Target, a DUF4913 domain-containing protein from Kocuria: MDTDAVDDSTGEVADGGSEAQLWPSSEDFVSWVETTISALESLDVDSNMHWCPQWWDHPEAVDRLRALHLQQLVAMPTKDDPAGSLSSWWVDHWDRHAVVLFGRTGPFGQCRDGHVRREPLKLDTPPEDLQL

Starting design, a 75-residue minibinder: QLDALFADTPEGRERLRERVRDILEVQGLDEAARQVAKGDYSRSELISALSSALDDAGRDSRSEYRRRIRRLAAQ

The predicted pose of the binder on its target:
């Protein structure tokens, strides 16, 4: 009981290996998603674009958005690189993920009439002696 | 380079601190940059400062206009 001690003041487990999983924080990530999505102008109001207001309940979308957030942090301008990687982030990262995210067959594709919890792809149990 | 920049080591944290200060200075947020330069901030606090700067830097002057209109409409 007492030796399970973690940093209660932050509500996080103080384990050196697991701190990388909290990068960036959920609060910062949600703020970034909301800011980024609300500022989009390149998305036409075409009936074929798919979005879900409950985006956080789509694991693939969250994983893709997490990667985009992290990549954008490193794209910001600095004194020695005042352009940064801003254009590259849009062209090489955002645009490529957006095709999947907002596509008919993407993670939001079933949310046309409201949020639909995605059915997982079927998985069978592998043999116990499997080596990959 | 992401692993080297954001590694959870003393060296990675120092590189992150220097980068966050640099980015804040480029954005004209000099007081925040000075606080980052002198403070003993955790990795999480540095990342949070960077993420906040990103949210601000990702907007032009038109984004500030839209925020003002939304604030007025909410009153």
């Amino acid at each position: 009981m007492d030796t399970d001690a973690v940093d209660d003041s932050t509500g996080e487990v103080a384990d050196g290996g697991s701190e990388a999983q909290l990068w960036p924080s959920s609060e910062d990530f949600v703020s970034w998603v909301e800011t980024t999505i609300s500022a989009l102008e390149s998305l036409d109001v075409d009936s074929n674009m798919h979005w879900c207001p409950q985006w956080w309940d789509h694991p693939e979308a969250v994983d893709r958005l997490r990667a985009l957030h992290l990549q954008q942090l490193v794209a910001m301008p600095t004194k020695d690189d005042p352009a940064g990687s801003l254009s590259s982030w849009w062209v090489d990262h955002w645009d490529r993920h957006a095709v999947v995210l907002f596509g008919r067959t993407g993670p939001f594709g079933q949310c046309r009439d409201g949020h639909v919890r995605r059915e997982p792809l079927k998985l069978d149990t592998p043999p116990e002696d499997l080596q990959l | 380079q992401l692993d080297a920049l954001f590694a959870d080591t003393p060296e990675g944290r120092e590189r992150l601190r220097e980068r966050v200060r640099d980015i804040l200075e480029v954005q004209g947020l000099d007081e925040a940059a000075r606080q980052v330069a002198k403070g003993d901030y955790s990795r999480s606090e540095l990342i949070s400062a960077l993420s906040s700067a990103l949210d601000d830097a990702g907007r032009d002057s038109r984004s500030e206009y839209r925020r003002r209109i939304r604030r007025l409409a909410a009153q």

The site spans the target's helical stretches around Asp28–Ala39 and His69–Val74, plus neighboring loops. The binder's opening loop lies near target Val74, its first helix runs along Met76–Lys79, and its third helix crosses both helical stretches. Every structure and binding outcome here is computed, and nothing has been measured. Each mutant is made from, and compared with, the incumbent, the best design so far.

## Mutant 1

How does D22N/R59I fare?

Prediction: It ranks lower, with no reliable pose. In the incumbent, binder Asp22 hydrogen-bonds to the backbone of target Lys79, and binder Arg59 to target Thr35. Asparagine removes a charge and isoleucine cannot form a side-chain hydrogen bond, so either could be responsible.

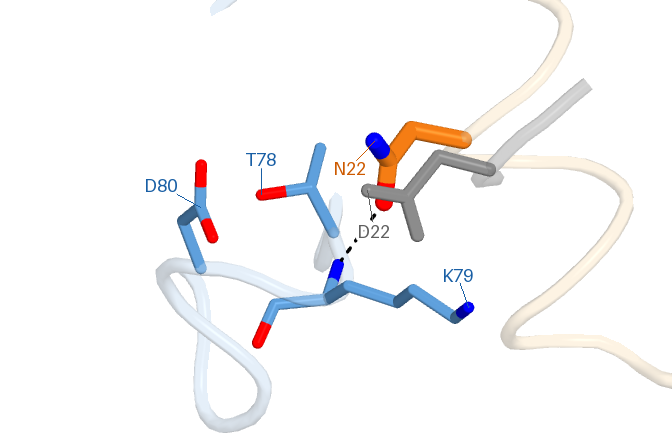
D22N beside target Thr78, Lys79 and Asp80, with the old side chain gray, the new one orange and target residues blue. These views use one predicted model apiece and draw its polar contacts as dashes; the description keeps to bonds found in a majority of the models.

## Mutant 2

What happens with L2F/L16I/R59S?

Prediction: Computed binding drops sharply, and the pose is uncertain. Binder Leu2 had rested against target Val74, while binder Leu16 had no lasting contact. Phenylalanine adds bulk, and serine may be too short to replace arginine's bond to target Thr35.

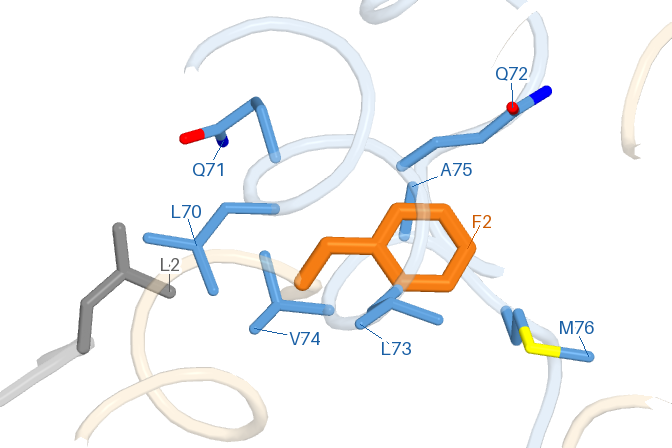
L2F near target Leu70, Leu73 and Val74.

## Mutant 3

Where does F6L/R43K/R59S rank?

Prediction: Lower, without a dependable pose. Leucine offers less surface than binder Phe6, which lay against target Trp23, Leu70 and Val74. Binder Arg43 had no steady partner, and Arg59 is again shortened, so the cause remains ambiguous.

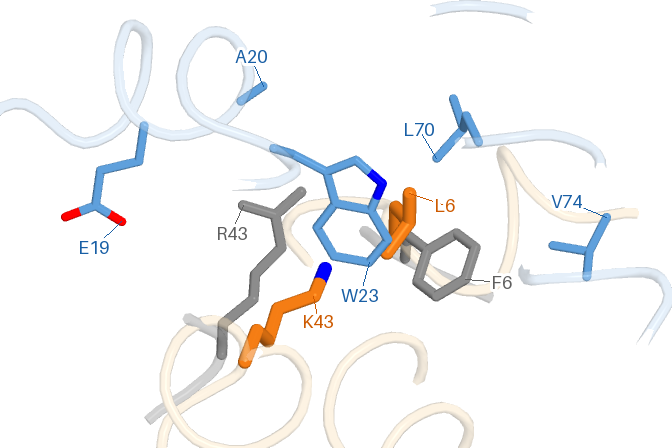
F6L and R43K with target Ala20, Trp23, Leu70 and Val74.

## Mutant 4

What does R59T/R66W do?

Prediction: Computed binding goes down, and the binder cannot be placed reliably. Binder Arg66 only grazed target Ser38. Every mutant so far replaces binder Arg59, suggesting that its reach to target Thr35 matters, though none tests it alone.

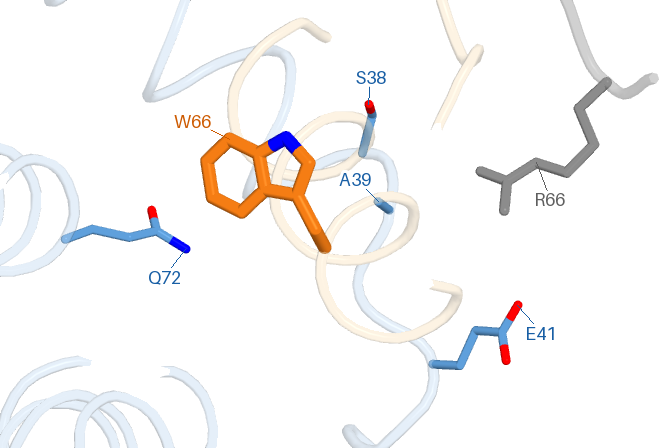
R66W near target Ser38, Ala39 and Glu41.

## Mutant 5

How does G58I compare?

Prediction: It ranks higher and becomes the incumbent. Binder Gly58 made no lasting contact, whereas isoleucine rests against target Thr35. Added nonpolar packing probably helps, as may replacing a flexible glycine within a helix. Binder Arg43 also gains a hydrogen bond to the backbone of target Gln21.

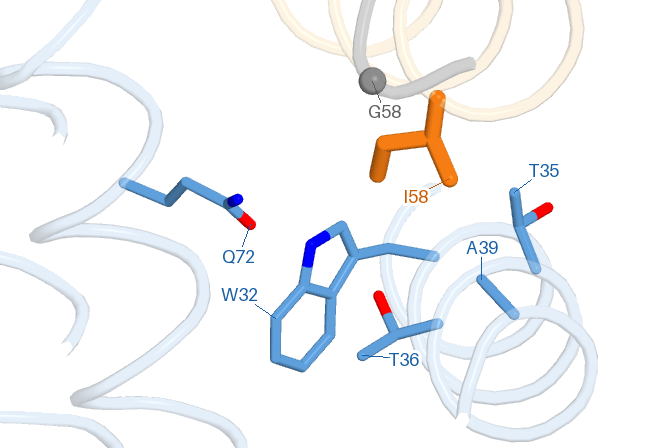
G58I among target Trp32, Thr35, Thr36 and Ala39.

## Mutant 6

What follows from R43A/D55T?

Prediction: Computed binding goes up, and both substitutions are carried forward. Binder Ala43 gives up the bond to target Gln21, and position 55 trades a hydrogen bond with target Ser31 for packing against Thr35. Binder Asp8 and Ile47 also gain contact with target Leu22. Closer packing may outweigh the lost bonds, but neither substitution can be credited separately.

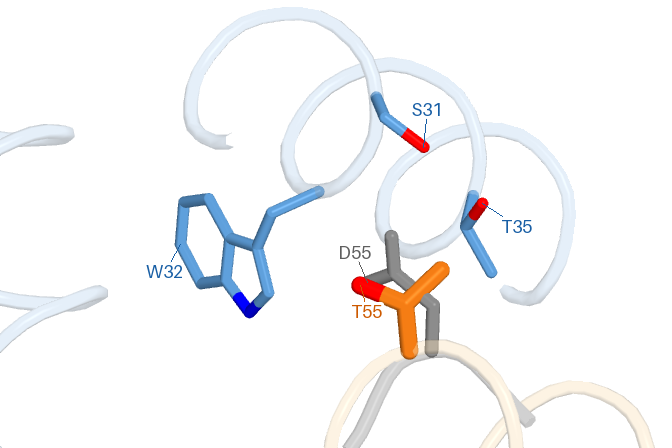
D55T beside target Ser31, Trp32 and Thr35.

## Mutant 7

What is the effect of L50A?

Prediction: The ranking is essentially unchanged, so the incumbent stays. Binder Leu50 lay against target Leu73 and Met76, which alanine only brushes. That packing appears dispensable here, perhaps because binder Leu54 covers the same residues.

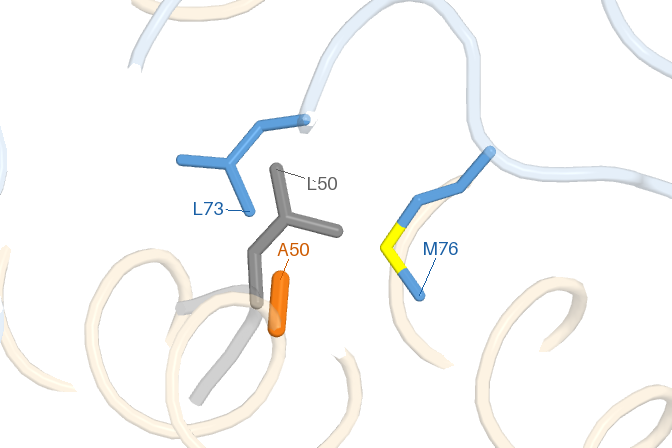
L50A facing target Leu73 and Met76.

## Mutant 8

How does S44Y fare?

Prediction: It ranks much lower. Binder Ser44 only skimmed target Gln21, while tyrosine presses against target Leu22 and Trp23, and the pose moves. New contacts form, but binder Ser48 loses its hydrogen bond to target Asp28, and binder Leu2 and Asp8 lose their packing. The large ring seems to push the binder out of position.

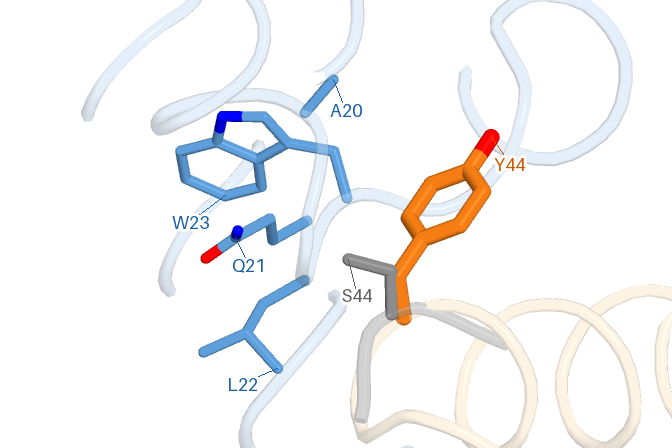
S44Y near target Gln21, Leu22 and Trp23.

## Mutant 9

What does T55K do?

Prediction: Computed binding falls steeply. Lysine hydrogen-bonds to target Ser31, as aspartate once did, but gives up threonine's packing against target Thr35. Binder Arg59 also loses its bond to Thr35, and binder Arg62 its packing against target Ser38. A long, positive side chain may disturb these nearby arginines.

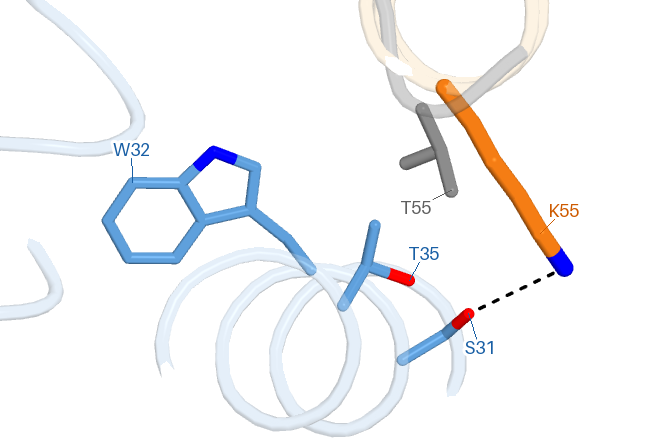
T55K beside target Ser31, Trp32 and Thr35.

## Mutant 10

Where does L50V/R62N rank?

Prediction: Far lower, in a shifted pose. Binder Val50 loses touch with target Leu73 and Met76. Binder Arg62 had bonded to the backbone of target Ser38 and lain against Ser38 and Ala39, whereas asparagine only grazes target Gln72. Since Ala50 was tolerated, losing arginine is a plausible cause, though valine also suits helices poorly.

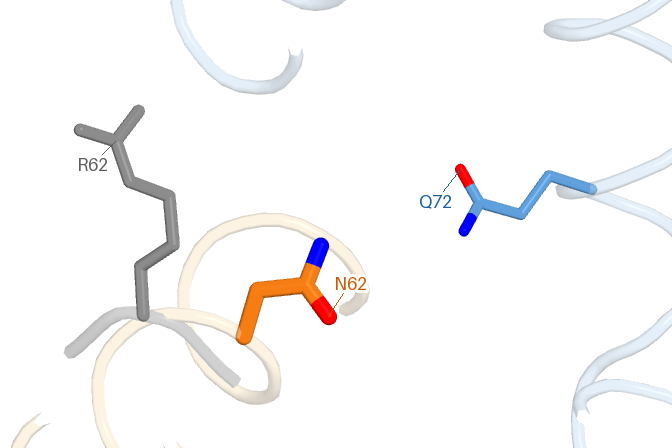
R62N with target Gln72.

## Mutant 11

What happens with V20A/K38R/L46M?

Prediction: The mutant ranks higher and takes over as incumbent. None of these binder positions holds a steady target contact before or after, so any effect is presumably indirect. Binder Phe6 and Asp8 gain backbone-to-backbone hydrogen bonds with target Leu22 and Ala20, respectively. Phe6 also gains packing against target Val74, while binder Leu50 leaves target Leu73.

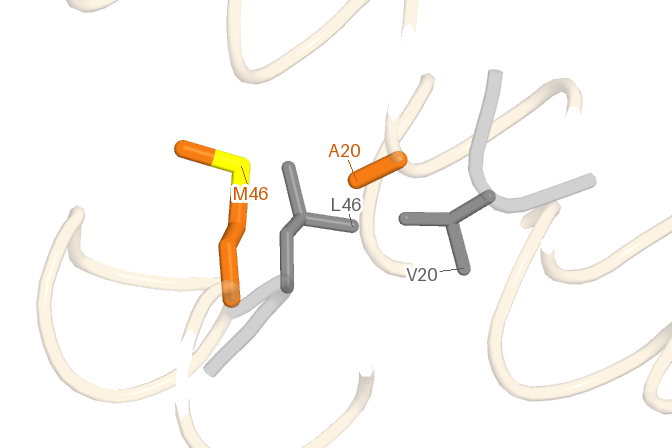
V20A and L46M, with no target residue close enough to draw.

## Mutant 12

How does D3L/S48A/I58G compare?

Prediction: Computed binding goes down heavily, and the pose shifts. Binder Leu3 finds a new contact with target Leu70, but Ala48 cannot hydrogen-bond to target Asp28, and Gly58 leaves target Thr35. Binder Thr55 and Arg62 also lose their packing and hydrogen bond, respectively, suggesting a loosened third helix.

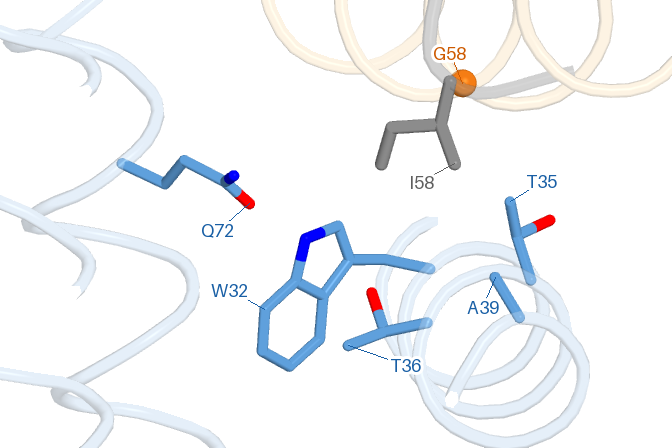
I58G near target Trp32, Thr35 and Ala39.

## Mutant 13

What follows from L16A/A20V/I58G?

Prediction: It ranks much lower, with no trustworthy pose. Binder Leu16 only brushed target Leu22, and binder Ala20 had no steady contact. Removing binder Ile58 from target Thr35 reverses an earlier gain and probably contributes, although the other substitutions could alter the fold.

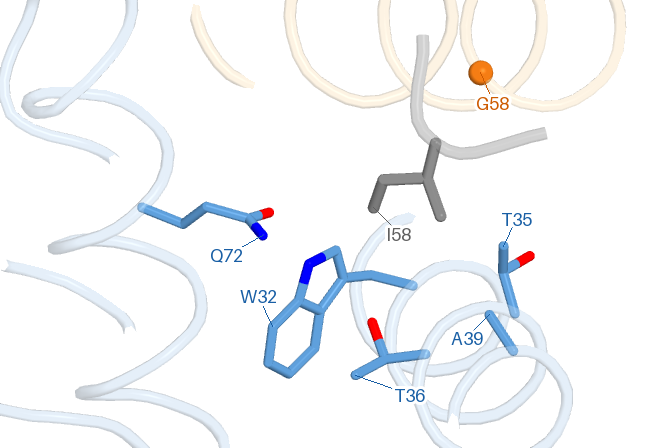
I58G with target Thr35, Thr36 and Gln72.

## Mutant 14

What does F6L/S51E do?

Prediction: Computed binding drops sharply, leaving the pose unresolved. Binder Phe6 had covered target Leu70, Leu73 and Val74, while binder Ser51 sat against target Asp28 and hydrogen-bonded to His69. Glutamate may crowd that spot and repel Asp28, on top of any cost from losing the ring.

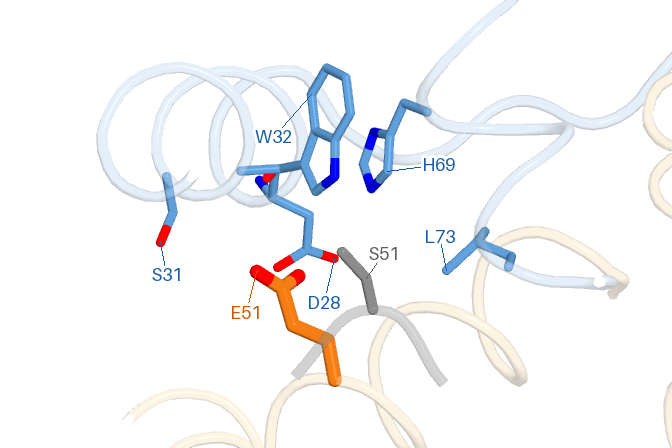
S51E among target Asp28, Trp32 and His69.

## Mutant 15

How does F6M/R59D/R62M fare?

Prediction: It ranks lower. Binder Met6 keeps only target Leu70 from phenylalanine's contacts and loses the backbone bond to Leu22. Binder Asp59 lacks arginine's hydrogen bonds to target Ser31 and Thr35. Binder Met62 still meets target Ala39 but cannot bond to the Ser38 backbone. Each loss could contribute.

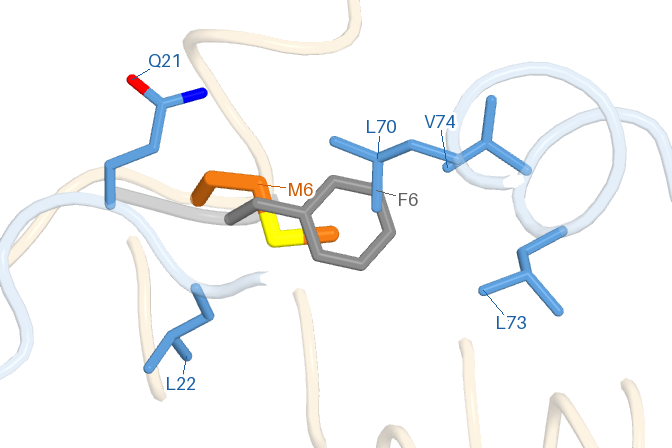
F6M near target Leu22, Leu70, Leu73 and Val74.

## Mutant 16

Where does L2H/F6V/S48T rank?

Prediction: Far below the incumbent. Binder position 2 makes only glancing contacts either way. Binder Val6 touches target Leu22 but loses the backbone bond and the Leu70, Leu73 and Val74 patch, probably being too short. Binder Thr48 preserves the bond to target Asp28, yet binder Ser51 loses its bond to target His69.

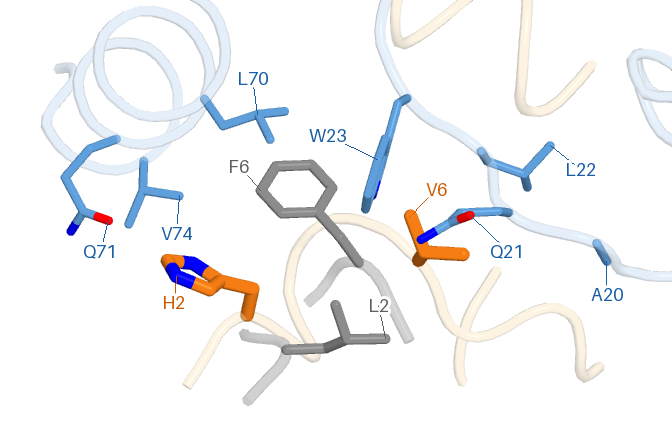
F6V and L2H with target Leu22, Leu70, Gln71 and Val74.

## Mutant 17

What happens with D3Q/F6Y/R62M?

Prediction: Computed binding goes down. Binder Gln3, replacing an unengaged aspartate, merely brushes target Gln21. Binder Tyr6 meets target Leu22 and Val74 but loses Leu70, Leu73 and the backbone bond, perhaps because its hydroxyl suits this nonpolar patch poorly. Binder Met62 again lacks the bond to target Ser38, so tyrosine's share is unclear.

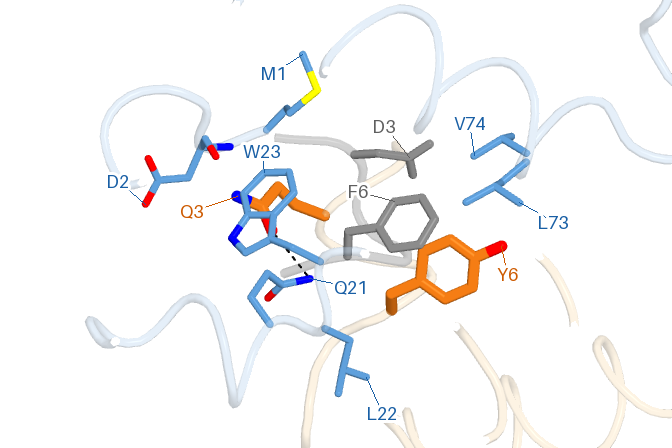
F6Y and D3Q near target Gln21, Leu22, Leu73 and Val74.

## Mutant 18

How does D8I/L54F compare?

Prediction: It ranks much lower, and no reliable pose emerges. Binder Asp8 had lain along target Ala20 and Leu22, and binder Leu54 nestled among target Trp32, Gln72, Leu73 and Met76. Phenylalanine may overfill that space, or isoleucine may reshape the binder's loop.

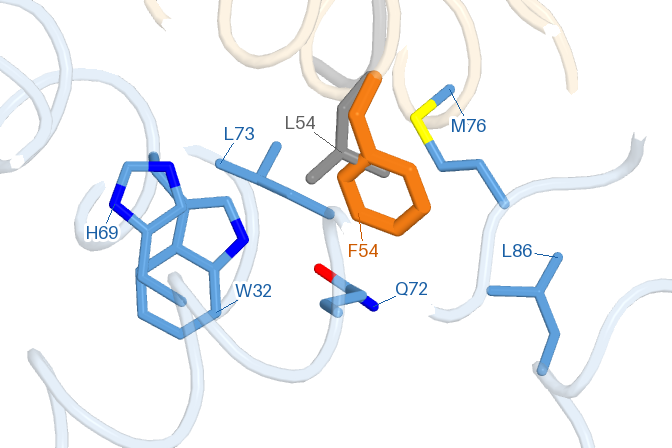
L54F among target Trp32, Gln72, Leu73 and Met76.

## Mutant 19

What does F6S/L50D do?

Prediction: Computed binding falls steeply, and the pose is uncertain. Serine removes the ring from target Leu70, Leu73 and Val74, while aspartate replaces a leucine lying against target Met76. Both probably leave nonpolar surface poorly matched, and tolerating alanine at binder position 50 need not mean tolerating charge.

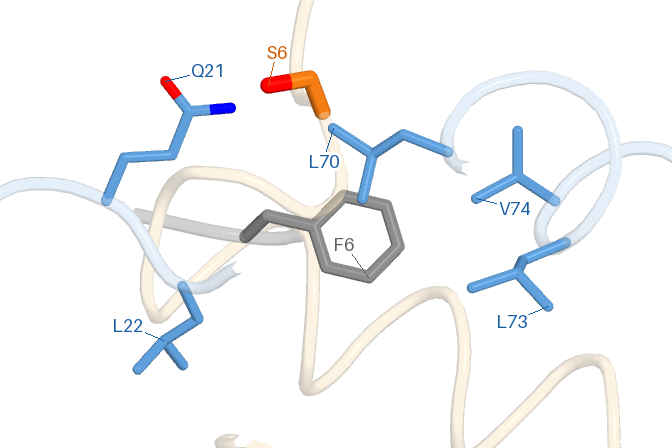
F6S near target Leu22, Leu70, Leu73 and Val74.

## What the predictions favor

The best design is mutant 11, carrying V20A/K38R/R43A/L46M/D55T/I58G. It ranks far higher than the start and has a confidently predicted interface.

Final sequence: QLDALFADTPEGRERLRERARDILEVQGLDEAARQVARGDYSASEMISALSSALTDAIRDSRSEYRRRIRRLAAQ

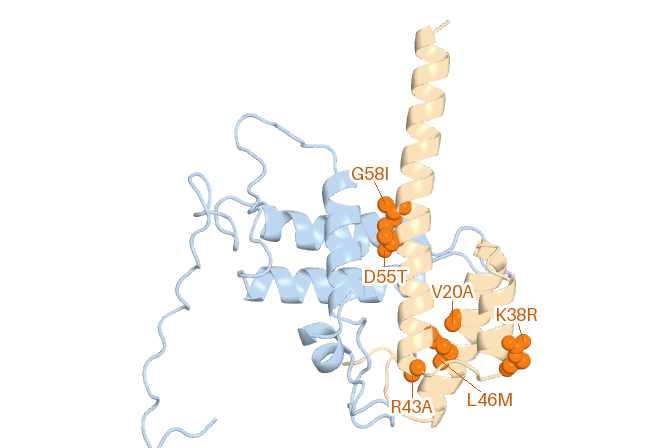
The final complex, with the target pale blue, the binder pale orange and side chains that differ from the start as orange spheres.

The predictions favor nonpolar cover for the target's hydrophobic patches: binder Phe6 against Leu70, Leu73 and Val74, and binder Leu54 among Trp32, Gln72, Leu73 and Met76. Target Thr35 suits compact, branched side chains at binder positions 55 and 58, where single substitutions give the clearest evidence.

Polar contacts surround this packing. Small hydroxyl side chains at binder positions 48 and 51 bond to target Asp28 and His69, while long arginines at 59 and 62 reach target Ser31, Thr35 and Ser38. The binder's opening loop pairs with the backbone of target Ala20 and Leu22, and binder Asp22 and Glu25 engage target Lys79. Support for these preferences is less direct, coming from contacts and combined substitutions.

The predictions argue against a bulky ring at binder position 44 and lysine at 55. More tentatively, they disfavor glycine at 58, acidic residues at 50 or 51, a larger side chain at 54, and replacing binder Phe6, Arg59 or Arg62.